# Tuning an antibody against a BspC domain-containing protein

The surface this antibody Fv covers centres on a helix and the loop leading into it, with neighbouring residues at the edges. It belongs to a BspC domain-containing protein from *Chitinolyticbacter*.

Target sequence: MNRLLLPLLLAAPLLASAAEAPQAVSADVIRCYERLLERVPKRTPYSSILASESQLAAGQVERQRSAFSSRISQPVDARVIIRGTGWRERTEVPLWLKCGLNNGQIVTWEVEKRVSQNPS

Starting antibody: VH: QVQLQESGPGLVAPSQSLSITCTVSGFSLKNSIMNWVRQPPGKGLEWLGMILANGLALYNSALKSRLSISKDNSKSQVFLKMNSLHTDDTARYYCARSISGSLSYWGQGTTLTVSS VL: DIVLTQSPASLSASVGETVTITCRASGNIRNYLAWYQQKQGKSPQLLVYSASSLADGVPSRFSGSGSGTQYSLKINSLQPEDFGSYYCQHSYYAPWTFGGGTKLEIK

This is the structural model for those sequences.
Amino acid sequence: MNRLLLPLLLAAPLLASAAEAPQAVSADVIRCYERLLERVPKRTPYSSILASESQLAAGQVERQRSAFSSRISQPVDARVIIRGTGWRERTEVPLWLKCGLNNGQIVTWEVEKRVSQNPS
Amino acid sequence: QVQLQESGPGLVAPSQSLSITCTVSGFSLKNSIMNWVRQPPGKGLEWLGMILANGLALYNSALKSRLSISKDNSKSQVFLKMNSLHTDDTARYYCARSISGSLSYWGQGTTLTVSS
Amino acid sequence: DIVLTQSPASLSASVGETVTITCRASGNIRNYLAWYQQKQGKSPQLLVYSASSLADGVPSRFSGSGSGTQYSLKINSLQPEDFGSYYCQHSYYAPWTFGGGTKLEIK
Repeated sequence: MNRLLLPLLLAAPLLASAAEAPQAVSADVIRCYERLLERVPKRTPYSSILASESQLAAGQVERQRSAFSSRISQPVDARVIIRGTGWRERTEVPLWLKCGLNNGQIVTWEVEKRVSQNPS
Repeated sequence: QVQLQESGPGLVAPSQSLSITCTVSGFSLKNSIMNWVRQPPGKGLEWLGMILANGLALYNSALKSRLSISKDNSKSQVFLKMNSLHTDDTARYYCARSISGSLSYWGQGTTLTVSS
Repeated sequence: DIVLTQSPASLSASVGETVTITCRASGNIRNYLAWYQQKQGKSPQLLVYSASSLADGVPSRFSGSGSGTQYSLKINSLQPEDFGSYYCQHSYYAPWTFGGGTKLEIK
């Protein structure tokens, strides 16, 4: 009694390689980041700042009229918020990188230590 | 006077790599956003990527795996590298300085032909 | 990625005519739109930025307009030097994209 079980050749589905999802970086995020790259070393104790491409892509643009932050009452029509880091006293510090805009122009900015899920 | 000038190899074989240099003058490269744009013969413009003032590069989504943009501020140079060339990478390659998202200053461009 | 659709793809007109070229975006680009002119064998040159602002040195017969997803470039009283190709480009998000172009030819 010779029964050879033929192996069922399962065609594995061709797994489409997961292409890296496109990362869109908003113009207002780019503008904010470029302004802070220039201003932060001149106006704060941080000698430099850094945000990765993924942190820039995750940057938020909150489009509503409000005071800019708890420390700065400047009215703005948009607020840009970016997760990043700053370099201070040989230590990398997690920062909120923040810009306030009116009509697409930066009118105020702030960097703030990240100690919570949301900036003040 | 703002000036941008591209230079590259002219002719490259398929599967090889491209290196193009943009040499700039008349502005602060260190504080500028620089862009690469290409144009196949008789066709439209295609944005390839940009390099931010601090050296972070952002790329065309379809080409990202093959592109590298870098710069050397001390030499006033921006570099484009593209790997795994195909014949449809044949184009004129431009560098351009952007201001607030608009490409305000353009080089003359340099032609790349990808052919065996 | 945001797709820009230009129309028409080509256009014939006479000197002295007024023409309009359109650019439609696949999503709201909030006036982050530029227009470029490219003459045969030359590099592109910026005409309009922020949808409606003329770049320095651009004649006032050029004007940009639009908002949201719909933008236009108007050229009043065409001159011989205006013939060439025209491109729109958005910068609302990186990656940036161009429209397919419009070739403007003399009739």

All structures and binding effects here are computed, and would need experiments to confirm them. Numbering is sequential along each chain.

## 1. Heavy-chain L52→E and light-chain Y92→W

Heavy-chain L52 rests against target Y33, while light-chain Y92 hydrogen-bonds to target R63 and the A27 backbone. The pair's predicted effect on binding is strongly negative. No reliable complex emerges, perhaps because a charge replaces a hydrophobic contact, though either mutation could be responsible.

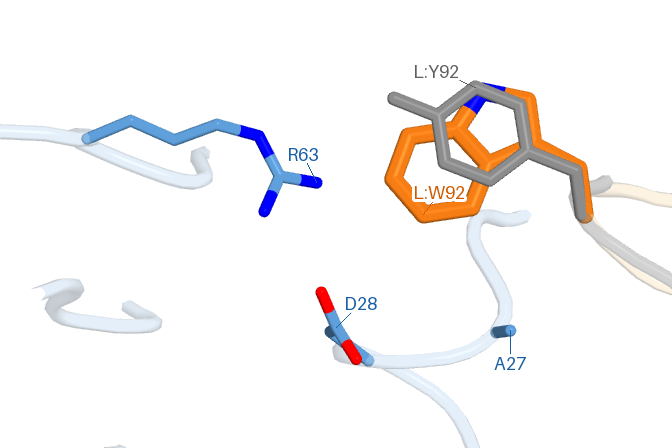
Light-chain Y92→W overlaid on the earlier pose, with the old side chain gray, the new one orange, and target A27, D28 and R63 blue. Throughout, dashed lines are the polar contacts of just the one model drawn; only those that persist from model to model count as bonds in the text.

## 2. Heavy-chain L52→K and light-chain S91→R

Heavy-chain L52 meets target Y33, and light-chain S91 grazes target A27. These mutations are predicted to weaken binding greatly. The antibody's placement becomes uncertain; two long, charged side chains may be hard to bury.

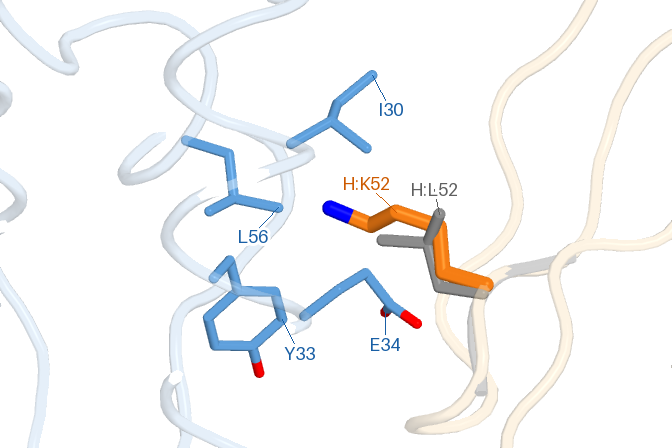
Heavy-chain L52→K overlaid on the earlier pose, near target I30, Y33 and E34.

## 3. Heavy-chain L52→I and light-chain A94→F

Heavy-chain L52 contacts target Y33, and light-chain A94 shares a backbone hydrogen bond with target V25. With both mutations, modelled affinity falls far below the running best. The antibody shifts: isoleucine meets target I30 and E34, while phenylalanine meets S26 and I30 and loses the V25 bond. The ring may be too bulky, though isoleucine's branching could also matter.

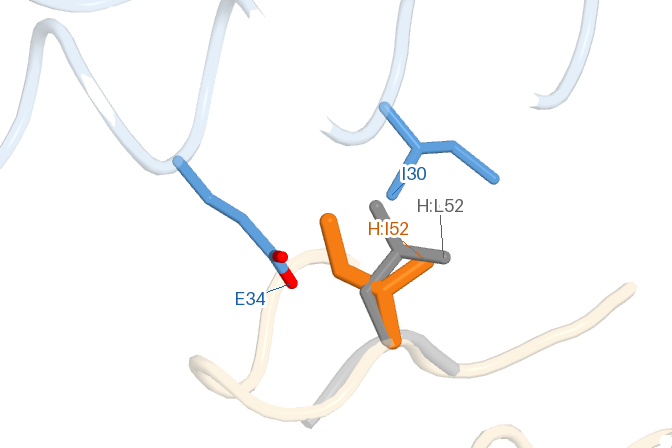
Heavy-chain L52→I near target I30 and E34, with the old binder overlaid on the new pose.

## 4. Light-chain Y93→D

Light-chain Y93 lies along target A24, V25 and S26. The mutation's computed effect on binding is strongly negative. No dependable pose remains, suggesting that a small acid cannot replace the ring's broad contact with this loop.

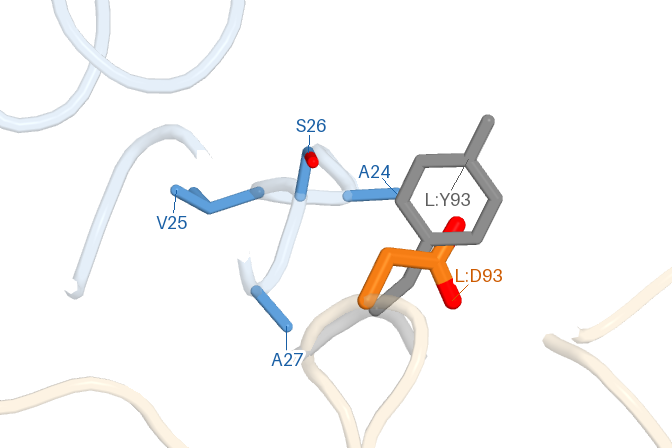
Light-chain Y93→D beside target A24 through A27.

## 5. Heavy-chain S100→Y and light-chain Y93→D

Heavy-chain S100 brushes target R31, and light-chain Y93 covers target A24 through S26. Together, the mutations are expected to weaken binding sharply. The complex is again uncertain, and the added tyrosine fails to rescue the aspartate substitution.

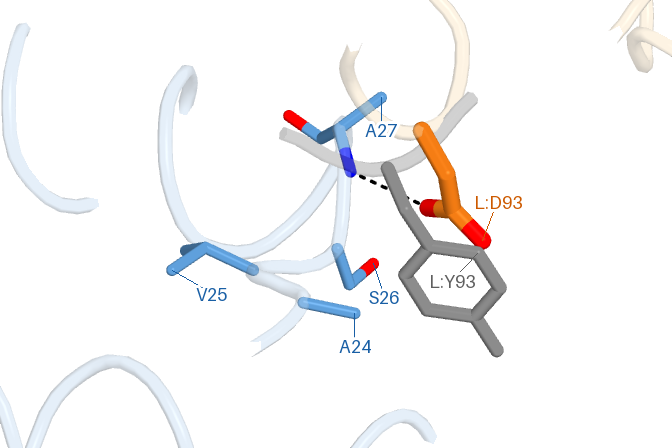
Light-chain Y93→D with target A24, V25, S26 and A27.

## 6. Heavy-chain L58→Q

Heavy-chain L58 sits against target V25 and E53. With glutamine here, predicted affinity drops far below the running best. No clear binding arrangement emerges, so this spot probably prefers a nonpolar side chain.

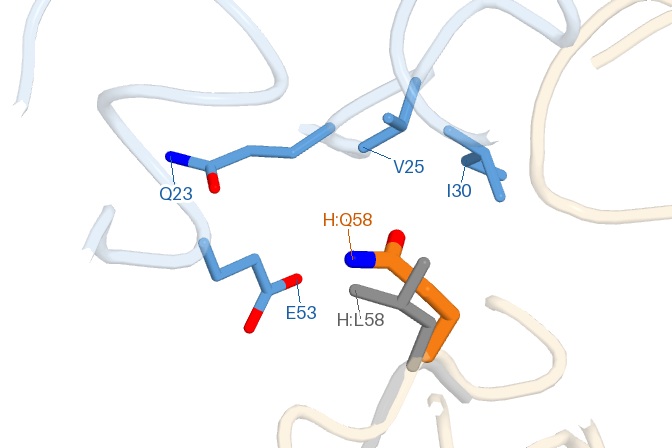
Heavy-chain L58→Q overlaid on the earlier pose, near target V25, I30 and E53.

## 7. Light-chain R30→Y

Light-chain R30 touches target R63, although both are positive. The mutation's predicted effect on binding is negative. Tyrosine keeps that contact without the repulsion. Nearby, light-chain Y32 switches its hydrogen bond from target D28 to R31, light-chain Y92 gains packing, and light-chain Y93 loses target V25. These mixed changes offer no clear explanation.

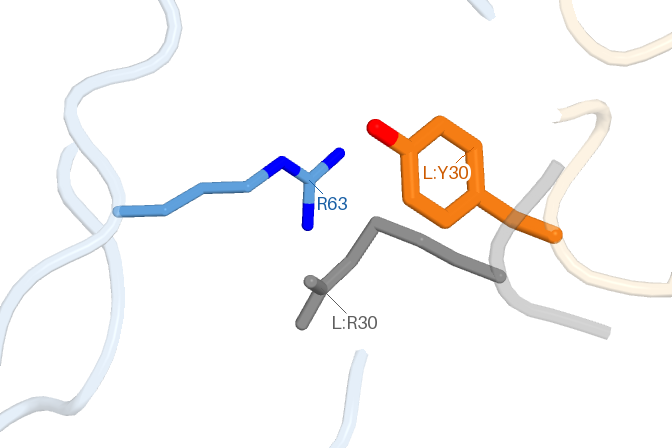
Light-chain R30→Y beside target R63.

## 8. Light-chain Y92→D and Y93→E

Light-chain Y92 bonds to target A27 and R63, and its neighbour covers target A24 through S26. The mutations are computed to weaken binding severely. The antibody cannot be placed reliably, plausibly because two adjacent acids make poor substitutes for aromatic surface.

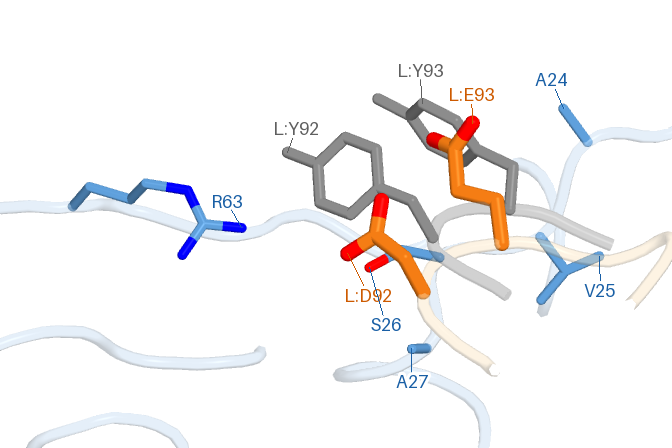
Light-chain Y92→D and Y93→E near target A24 through A27 and R63.

## 9. Light-chain R30→W

Light-chain R30 lies against target R63. With tryptophan, expected affinity is far below the running best, which is still the starting antibody. No trustworthy pose explains why, but removing the like charge helps with neither aromatic replacement.

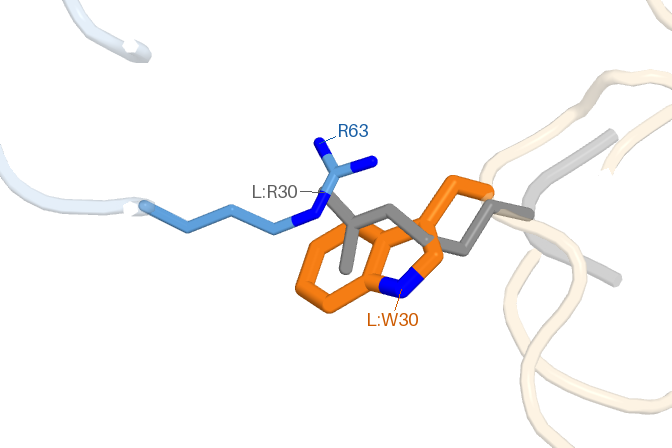
Light-chain R30→W beside target R63.

## 10. Heavy-chain N54→D and light-chain A94→L

Heavy-chain N54 hydrogen-bonds to target Y33 and touches L37; light-chain A94 bonds to the target V25 backbone. The predicted effect on binding is positive, and both mutations enter the running best.

Those contacts persist. Aspartate adds packing against target Y33, despite approaching negatively charged E34, and leucine nestles against V25 and I30. Light-chain Y32 gains a hydrogen bond to target R31, while heavy-chain L58 and light-chain Y93 lose target V25. Better hydrophobic filling may explain the gain, but neither mutation is tested alone.

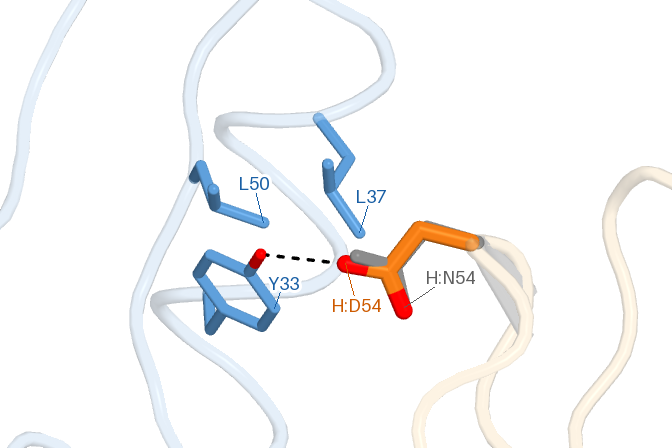
Heavy-chain N54→D near target Y33, L37 and L50.

## 11. Heavy-chain L52→F and A57→N

Heavy-chain L52 now contacts target Y33 and E34, while heavy-chain A57 skims target E53. These mutations are predicted to weaken binding greatly. Phenylalanine meets target I30 and Y33, and nearby packing grows, but heavy-chain A53 loses its backbone hydrogen bond to target E34. That loss may outweigh the packing.

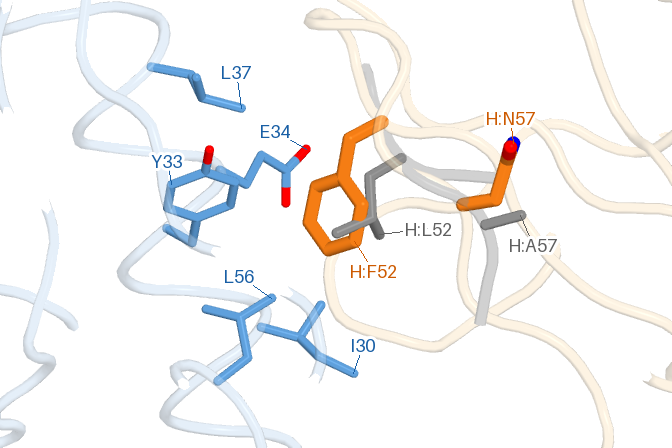
Heavy-chain L52→F and A57→N with target I30, Y33 and E34.

## 12. Light-chain S91→M and L94→W

Light-chain S91 grazes target A27, and light-chain L94 fits against target V25 and I30. With both enlarged, modelled affinity falls far below the running best. No convincing complex forms, possibly because of crowding.

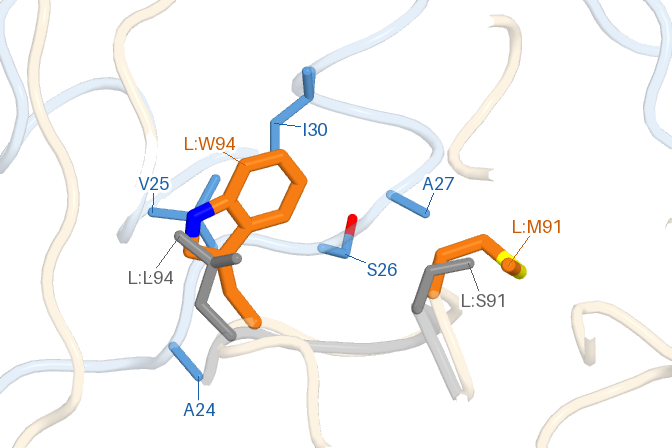
Light-chain S91→M and L94→W overlaid on the earlier pose, near target V25, A27 and I30.

## 13. Heavy-chain A57→N and light-chain L94→M

Heavy-chain A57 scarcely reaches target E53; light-chain L94 engages target V25 and I30. The computed effect on binding is strongly negative. Methionine preserves leucine's contacts, but heavy-chain M50 loses target I30, and hydrogen bonds to target E34 and D28 disappear. Design 11 loses the same E34 bond, which casts suspicion on the shared asparagine without isolating it.

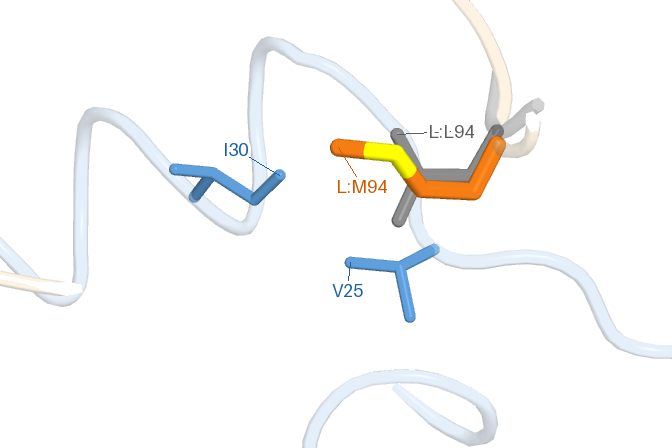
Light-chain L94→M beside target V25 and I30.

## 14. Heavy-chain L58→V and light-chain S91→L

Heavy-chain L58 leans on target E53, and light-chain S91 brushes target A27. The pair is expected to weaken binding sharply. The pose becomes uncertain; valine may be too short, or the new leucine too large.

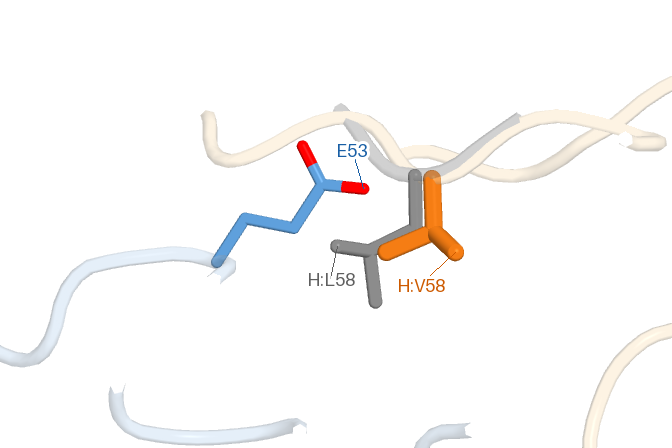
Heavy-chain L58→V overlaid on the earlier pose, beside target E53.

## 15. Heavy-chain A53→S

Heavy-chain A53 hydrogen-bonds through its backbone to target E34. With serine, predicted affinity rises above the running best, and the mutation is kept. The backbone bond stays and the hydroxyl adds another to the same glutamate, the likely source of the gain.

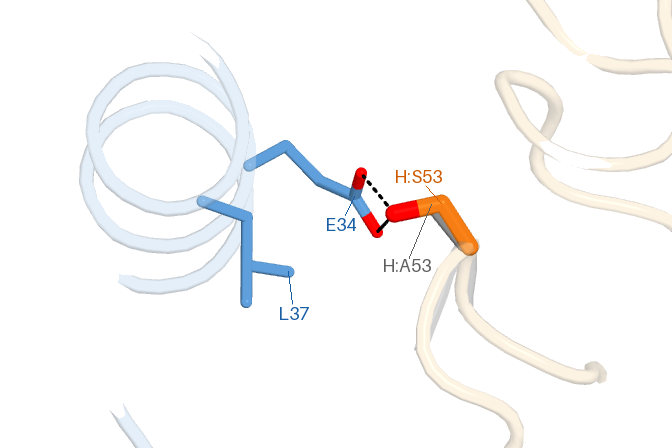
Heavy-chain A53→S near target E34 and L37.

## 16. Light-chain S91→A

Light-chain S91 makes only glancing contact with target A27. The mutation's predicted effect on binding is strongly negative. Alanine makes no lasting contact, the antibody shifts, and heavy-chain D54 loses its packing against target Y33. The serine hydroxyl may support its own loop's shape, something the target contacts cannot establish.

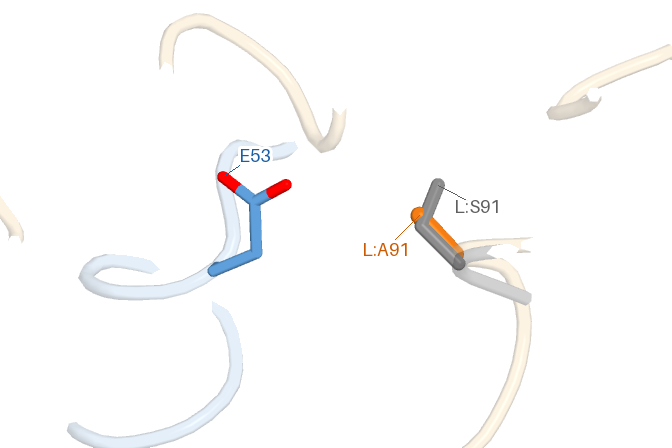
Light-chain S91→A and target E53, with the old binder overlaid on the new pose.

## 17. Heavy-chain G101→L and light-chain Y32→E

Heavy-chain G101 has no consistent target contact; light-chain Y32 touches target A27 and hydrogen-bonds to D28. These mutations are predicted to strengthen binding, and both are kept. Leucine reaches target A27 and R31. Glutamate retains the A27 contact and forms a salt bridge with R31, although it gives up the D28 bond and sits near that acid. The packing and charge pairing probably outweigh this cost, but their separate shares are unknown.

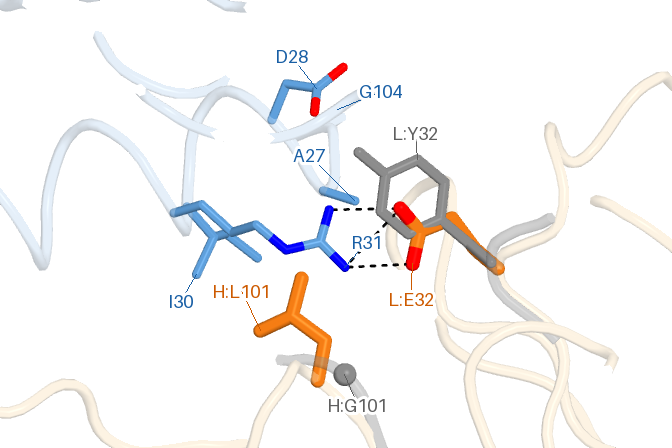
Heavy-chain G101→L and light-chain Y32→E near target A27, D28 and R31.

## What this target wants from a binder

Design 17 is the overall best, with predicted binding far stronger than at the start. It carries heavy-chain A53→S, N54→D and G101→L, plus light-chain Y32→E and A94→L.

Final antibody: VH: QVQLQESGPGLVAPSQSLSITCTVSGFSLKNSIMNWVRQPPGKGLEWLGMILSDGLALYNSALKSRLSISKDNSKSQVFLKMNSLHTDDTARYYCARSISLSLSYWGQGTTLTVSS VL: DIVLTQSPASLSASVGETVTITCRASGNIRNELAWYQQKQGKSPQLLVYSASSLADGVPSRFSGSGSGTQYSLKINSLQPEDFGSYYCQHSYYLPWTFGGGTKLEIK

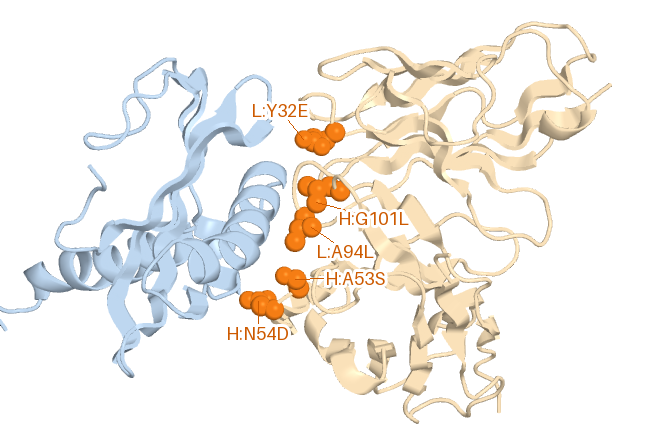
The final complex, with the target pale blue, the binder pale orange and mutated side chains as orange spheres.

Along the target helix, the predictions favor well-placed polar partners: a small hydrogen-bond donor at heavy-chain 53 for target E34, and aspartate at heavy-chain 54 for target Y33. Around target R31, they favor an acid at light-chain 32 together with leucine at heavy-chain 101. Along the target loop, they favor tyrosine at light-chain 93 and the backbone bonds from light-chain Y92 and L94, whose leucine also reaches target I30. Of the retained mutations, only the serine is tested alone.

The predictions also favor keeping heavy-chain L58, light-chain R30 and the small, polar light-chain S91. Paired mutations suggest keeping heavy-chain L52 and A57 too. They argue against replacing hydrophobic or aromatic contacts with unpartnered charges, putting large rings at light-chain 94, and trading the backbone bond to target E34 for extra packing.